Side-chain changes in a minibinder against an addiction module antidote protein

The target is an addiction module antidote protein from Pseudomonadota.

Target sequence: MSQVLEDGDNDELIRSLGHIAKAKGMAVVAKDSGLGRESLYKALSPGSQPRFETITKVINALGLKISIHT

Starting minibinder: SSAFEKIISLIKKAKGNSDVEEIFKGVSEILNLAEEADFSKDEFKELERNLSSLIGVLRALAKKNPKYAGIFEFMIDDIEDTIKEQYKRAFQ

Here is the predicted structure of the unmutated complex.
Amino acid sequence: MSQVLEDGDNDELIRSLGHIAKAKGMAVVAKDSGLGRESLYKALSPGSQPRFETITKVINALGLKISIHT
Amino acid sequence: SSAFEKIISLIKKAKGNSDVEEIFKGVSEILNLAEEADFSKDEFKELERNLSSLIGVLRALAKKNPKYAGIFEFMIDDIEDTIKEQYKRAFQ
């Protein structure tokens, strides 16, 4: 279960970020994230495993937040 | 312009490429160059024709490579947005 959740969570996150990025515009996201277009295409590809730094940049460019509750 | 000729050459190269990562690189370079260039009205019309042809190739590749279909669709949207922006700059 944890292995499936880890893989499924990553794929679902990538798919969701891609959907939101498409709605906002790929050129805008590339500029706001500081990523090049090629890096953004690769990061949003199905089955990709982008670095956390890359994910954070995309999340910030989309105006989203990561919340950690203790 | 020299940017225009390079962009047309890159589009033709990308249309013949079967390597997905080379296509990502090619499309990225094409759009980055297009954003930084100014085109005459005649150059824009030829650019639009070539980019539309590239979109057709990307759609065919998406059908052949379902794993990558989503990212090819993102690239197509990016190309279409670039065409719209370049139209505004050329014709205002």

Nothing was tested at the bench, so all structures and effects on binding here are model predictions.

K67Y, in the binder's helix 4, was predicted to improve binding. The lysine had only grazed target P46, whereas the tyrosine rested against it, and binder I71 also reached that proline. Aromatic rings pair well with proline, which probably explains the gain. This variant became the template, the design on which further mutations were made and judged.

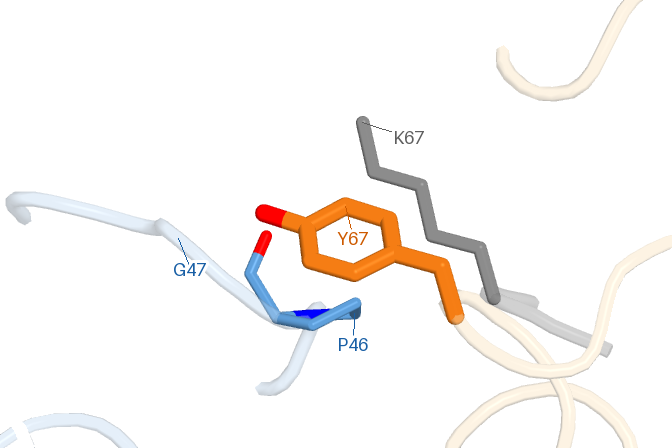
K67Y beside target P46 and G47, with the old side chain gray, the new one orange and target residues blue. Only one of the repeated predictions is pictured each time, with dashes for its possible hydrogen bonds; only those that persist from model to model count as bonds in the text.

With I71V, also in helix 4, computed binding went down sharply. Isoleucine had touched target Y41, L44, S45 and P46, but valine kept only Y41 and S45. Being a carbon shorter, it apparently left this patch underfilled. The template kept I71.

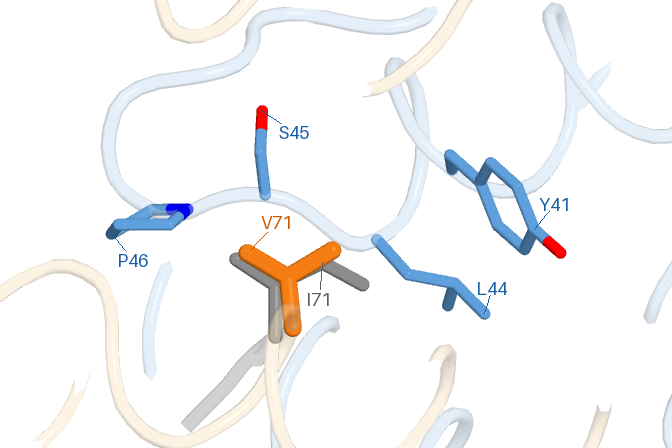
I71V with target Y41, L44, S45 and P46.

F24I and F74Y together were expected to make a stronger binder. In helix 2, residue 24 moved from target Y41, K42 and S45 to E38. In helix 4, residue 74 kept target G18 and K22, gave up H19, and added M26, Y41 and L44, hydrogen bonding to the L44 backbone. Binder E21 also gained a salt bridge to target K42, though near the like-charged E38. Tyrosine's hydroxyl offers a polar anchor that phenylalanine lacks, but neither mutation was tested alone. Both entered the template.

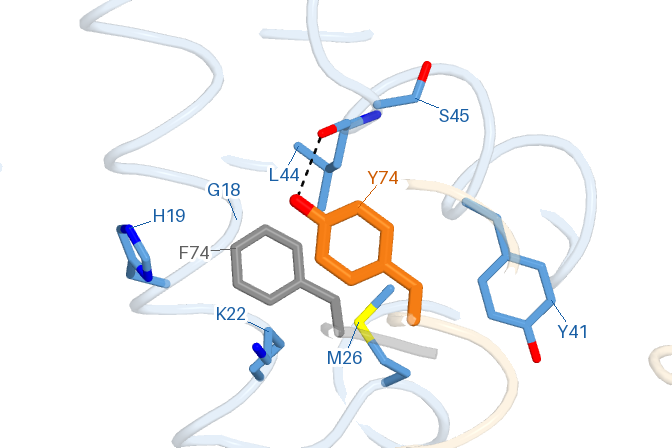
F74Y among target G18, H19, K22, M26, Y41, L44 and S45.

I71V, tried on this new template, left computed binding about the same. Valine retained target Y41 and K42, and its backbone hydrogen bonded to S45. Here isoleucine had no contact with L44 or P46 to lose, which may be why shortening it mattered less. The mutation was not kept.

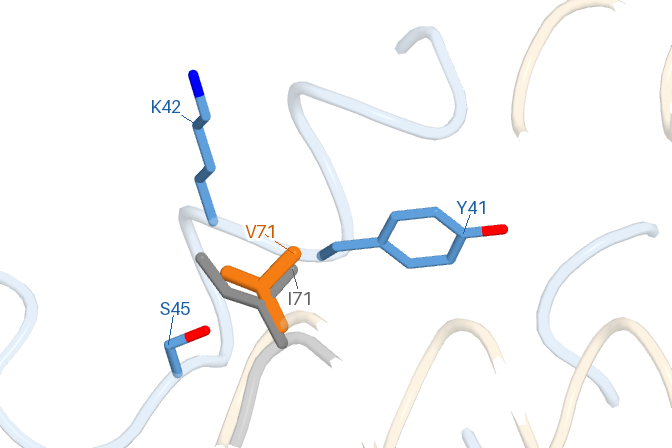
I71V with target Y41, K42 and S45.

E21V with L31M, both in helix 2, was predicted to weaken binding greatly. Valine lost the salt bridge to target K42, while methionine lay against target R37 as leucine had. Binder Y74 also lost its hydrogen bond to the target's L44 backbone. Either mutation could have been responsible, and both were dropped.

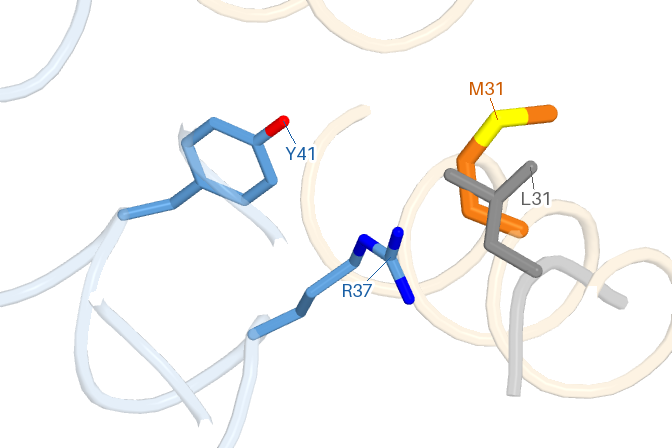
L31M beside target R37 and Y41.

S28A, I71V and T82V made no clear difference to predicted binding. Alanine traded serine's hydrogen bond to the target's E38 backbone for nonpolar contact with R37, E38 and Y41. V71 touched only target Y41, and residue 82 stayed at the fringe of R37. Binder E21 lost its salt bridge too, so that pairing looked dispensable. The template stood.

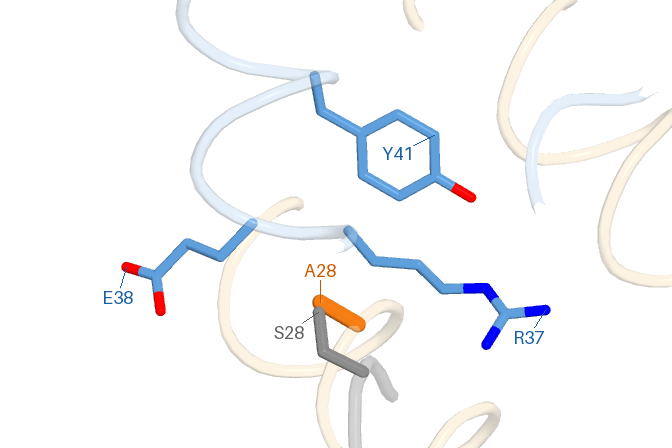
S28A against target R37, E38 and Y41.

The variant with E21R, L31S and M75S was expected to be a much weaker binder. R21 found no lasting partner, S31 still met target R37, and S75 scarcely reached target Y41, which methionine had covered. Binder Y74 also came away from target G18 and K22. Swapping hydrophobic side chains for serines plausibly hollowed out the interface, though the charge reversal may have contributed. None was retained.

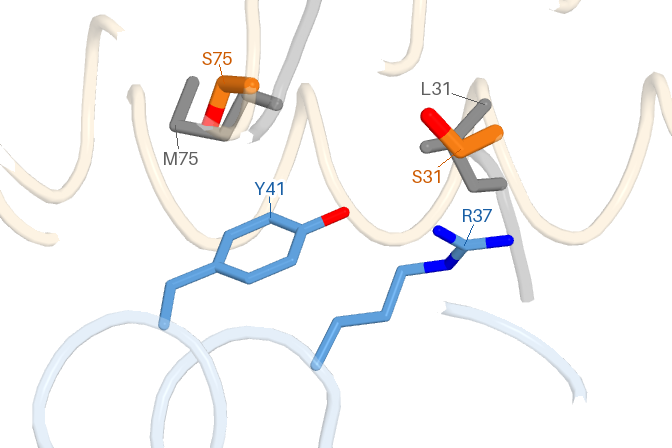
L31S and M75S with target R37 and Y41.

Computed binding fell steeply with E35V, D78K and D81V, and the model could not place the binder reliably, leaving the new contacts unknown. In the template, E35 and D78 both formed salt bridges with target R37, D78 also hydrogen bonded to target Y41, and D81 was peripheral. Removing those acids and putting a lysine near the arginine was the likely problem. The variant was discarded.

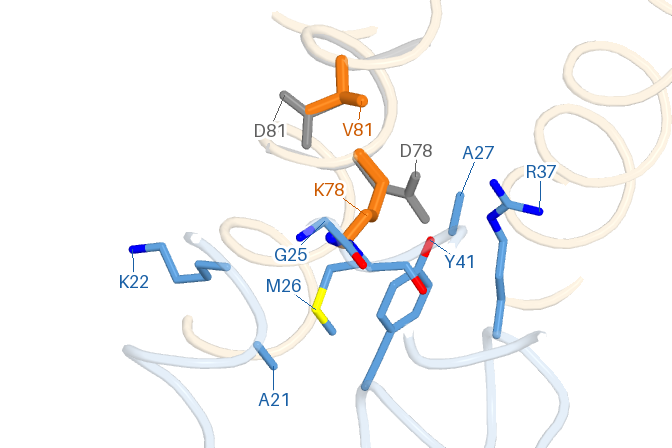
D78K and D81V laid onto the earlier design's pose, with target A21, K22, G25, M26, A27, R37 and Y41.

K25R, I71T and Y74F were predicted to impair binding severely, even though R25 turned a simple contact with target E38 into a salt bridge. T71 kept target Y41 and hydrogen bonded to S45, but lost K42. F74 kept tyrosine's neighbors without its bond to the target's L44 backbone. The missing hydroxyl or the more polar residue 71 could have outweighed the new ion pair. The template was unchanged.

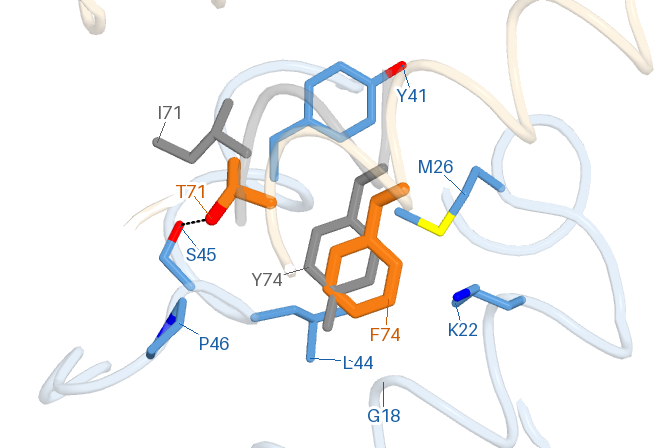
Y74F and I71T with target G18, K22, M26, Y41, L44, S45 and P46.

E21Q, L31N and D81E were also expected to hurt a great deal. Neutral Q21 only brushed target K42 and S45, N31 remained against target R37, and E81 made no lasting contact. Binder Y74 lost hold of target L44, hydrogen bond included. Asparagine is probably a poor partner for the hydrocarbon stem of an arginine, though its share of the loss was not isolated. These were set aside.

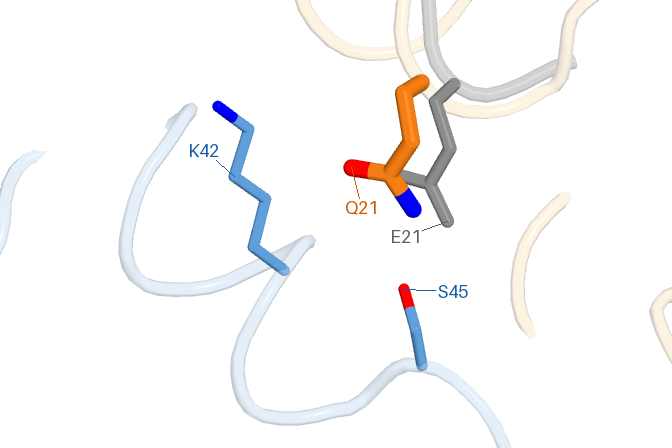
E21Q near target K42 and S45, with the old binder laid onto the new pose.

L31M alone sent computed binding down, though less than it had with E21V. Methionine still touched target R37, and binder E35 even gained a salt bridge to target K31, so the contacts did not explain the loss. Leucine's compact, branched shape may simply fit better, and it stayed.

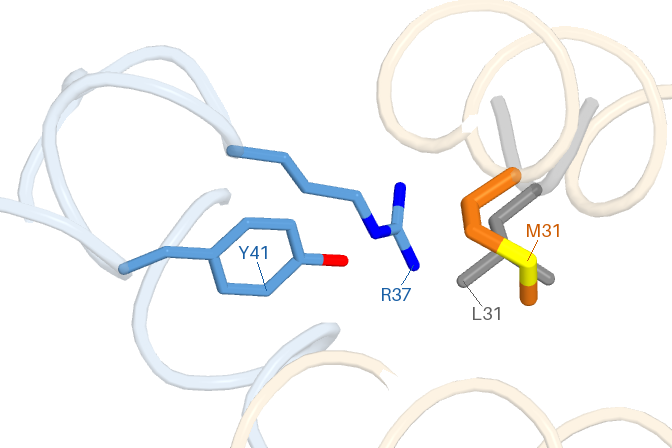
L31M on its own, beside target R37 and Y41.

Predicted binding held roughly level with E35D and I76A. The shorter aspartate preserved the salt bridge to target R37, suggesting that charge mattered more than reach. Residue 76 had no steady contact with the target in either form. Neither mutation was adopted.

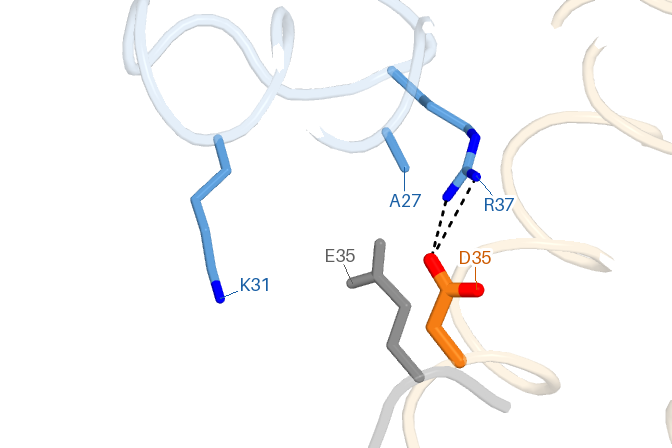
E35D with target A27, K31 and R37.

K25N, L31Q and T82I gave what was expected to be a far weaker binder, with no trustworthy model of the complex. Previously K25 had touched target E38, L31 had lain against target R37, and T82 had just skimmed that arginine. A polar replacement for L31 was again a suspect, but without a reliable structure this was only a guess. All were dropped.

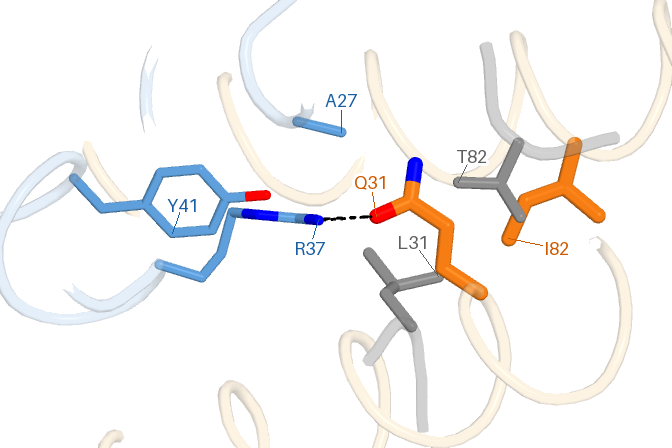
L31Q and T82I with target A27, R37 and Y41.

N32E, M75I and D77T were predicted to weaken binding. E32 hydrogen bonded to the backbone of target R37 but formed no salt bridge, I75 still touched target Y41, and T77 met target K22 without aspartate's ion pair. That lost charge pairing may have mattered, as might placing β-branched residues, which favor helices less, in helix 4. The template stayed as it was.

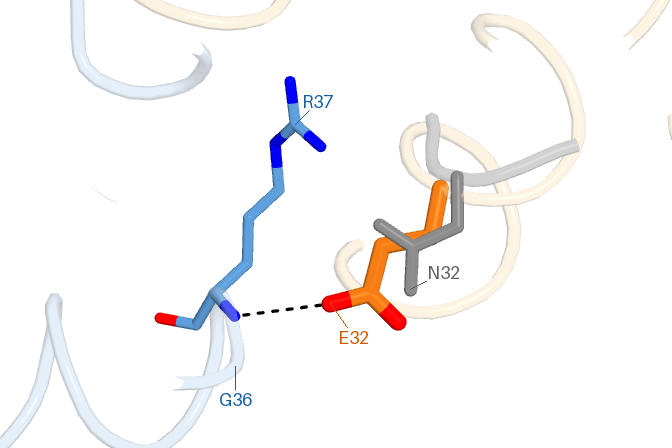
N32E next to target G36 and R37.

I71W had little effect on computed binding. Tryptophan gave up target Y41, kept K42 and made a backbone hydrogen bond to S45, while binder I24 picked up Y41 and K42. That compensation may have let the site accept a large ring, but the mutation was not carried forward.

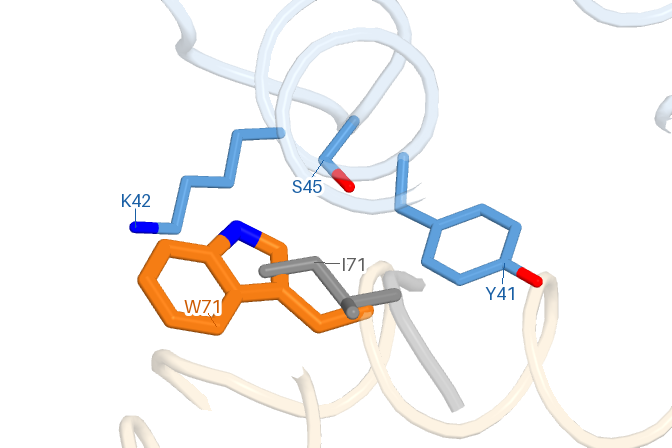
I71W with target Y41, K42 and S45.

L31F, by itself, was predicted to impair binding badly. The ring still touched target R37, but binder N32 lost its hydrogen bond to that arginine and D78 lost its close packing there. Binder Y74 also left target K22. The rigid ring seemed to disturb the arrangement around R37, again suggesting a site particular about shape. Leucine was retained.

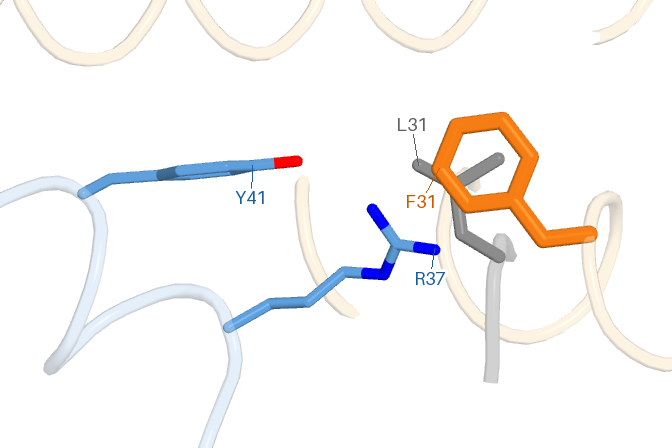
L31F beside target R37 and Y41.

With L33R, N65D and G70D, computed binding went up. Residue 33 in helix 2 and residue 65 in a loop had no steady target contact before or after. In helix 4, G70 had only skirted target P46, whereas D70 formed a salt bridge with target R15. Binder I24 and S28 gained contacts around target R37, E38 and Y41, while E21 lost its pairing with K42. The new bridge was the most visible explanation, and replacing glycine may have steadied the helix, but no variant separated the mutations. All three joined the template.

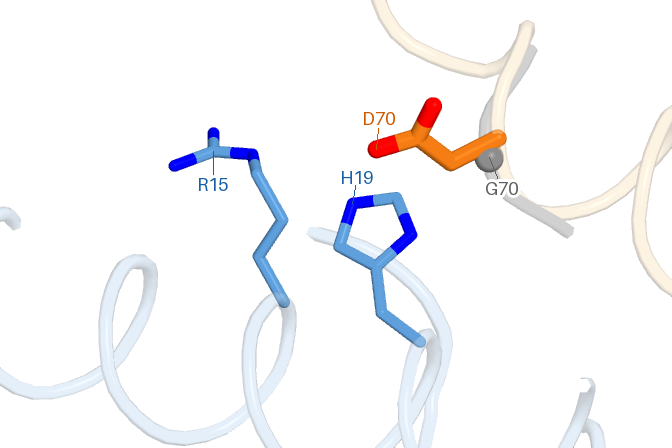
G70D near target R15 and H19, with the old binder laid onto the new pose.

That template was the best design overall, carrying F24I, L33R, N65D, K67Y, G70D and F74Y. It was expected to be a much stronger binder than the start, and its interface was modelled with confidence.

Final sequence: SSAFEKIISLIKKAKGNSDVEEIIKGVSEILNRAEEADFSKDEFKELERNLSSLIGVLRALAKKDPYYADIFEYMIDDIEDTIKEQYKRAFQ

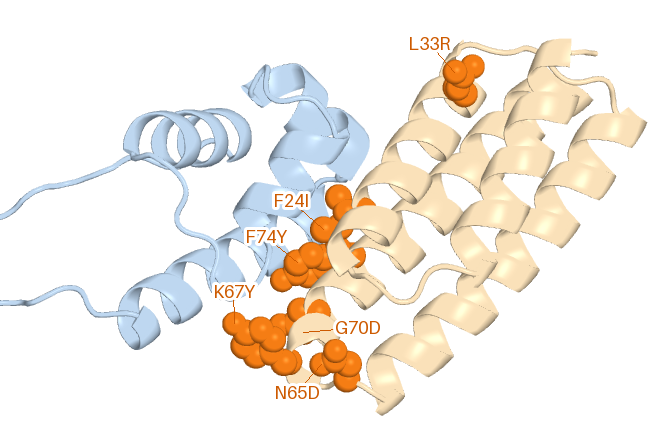
The whole final complex, with the target pale blue, the binder pale orange and side chains that differ from the start as orange spheres.

The predictions favored a binder that surrounds target R37 with leucine at 31, a hydrogen-bonding residue at 32 and acids at 35 and 78, with either acid apparently serving at 35. Target Y41 was covered by hydrophobic I24 and M75 and hydrogen bonded by D78, while binder K25 and S28 met target E38. Along helix 4, the models favored an aromatic at 67 against target P46, a nonpolar residue at 71, where isoleucine was the safest, and tyrosine at 74 across target G18, H19, K22 and M26. That tyrosine's hydrogen bond to the target backbone ended up at H19 rather than L44. Acids at 70 and 77 suited target R15 and K22, though support for these, like much of the rest, came from combined mutations.

The predictions argued most clearly against replacing L31, since every variant that did so had lower computed binding. With less certainty, they also disfavored removing or reversing the negative charge around target R37, shrinking M75 to serine, and pairing a polar residue at 71 with loss of the Y74 hydroxyl.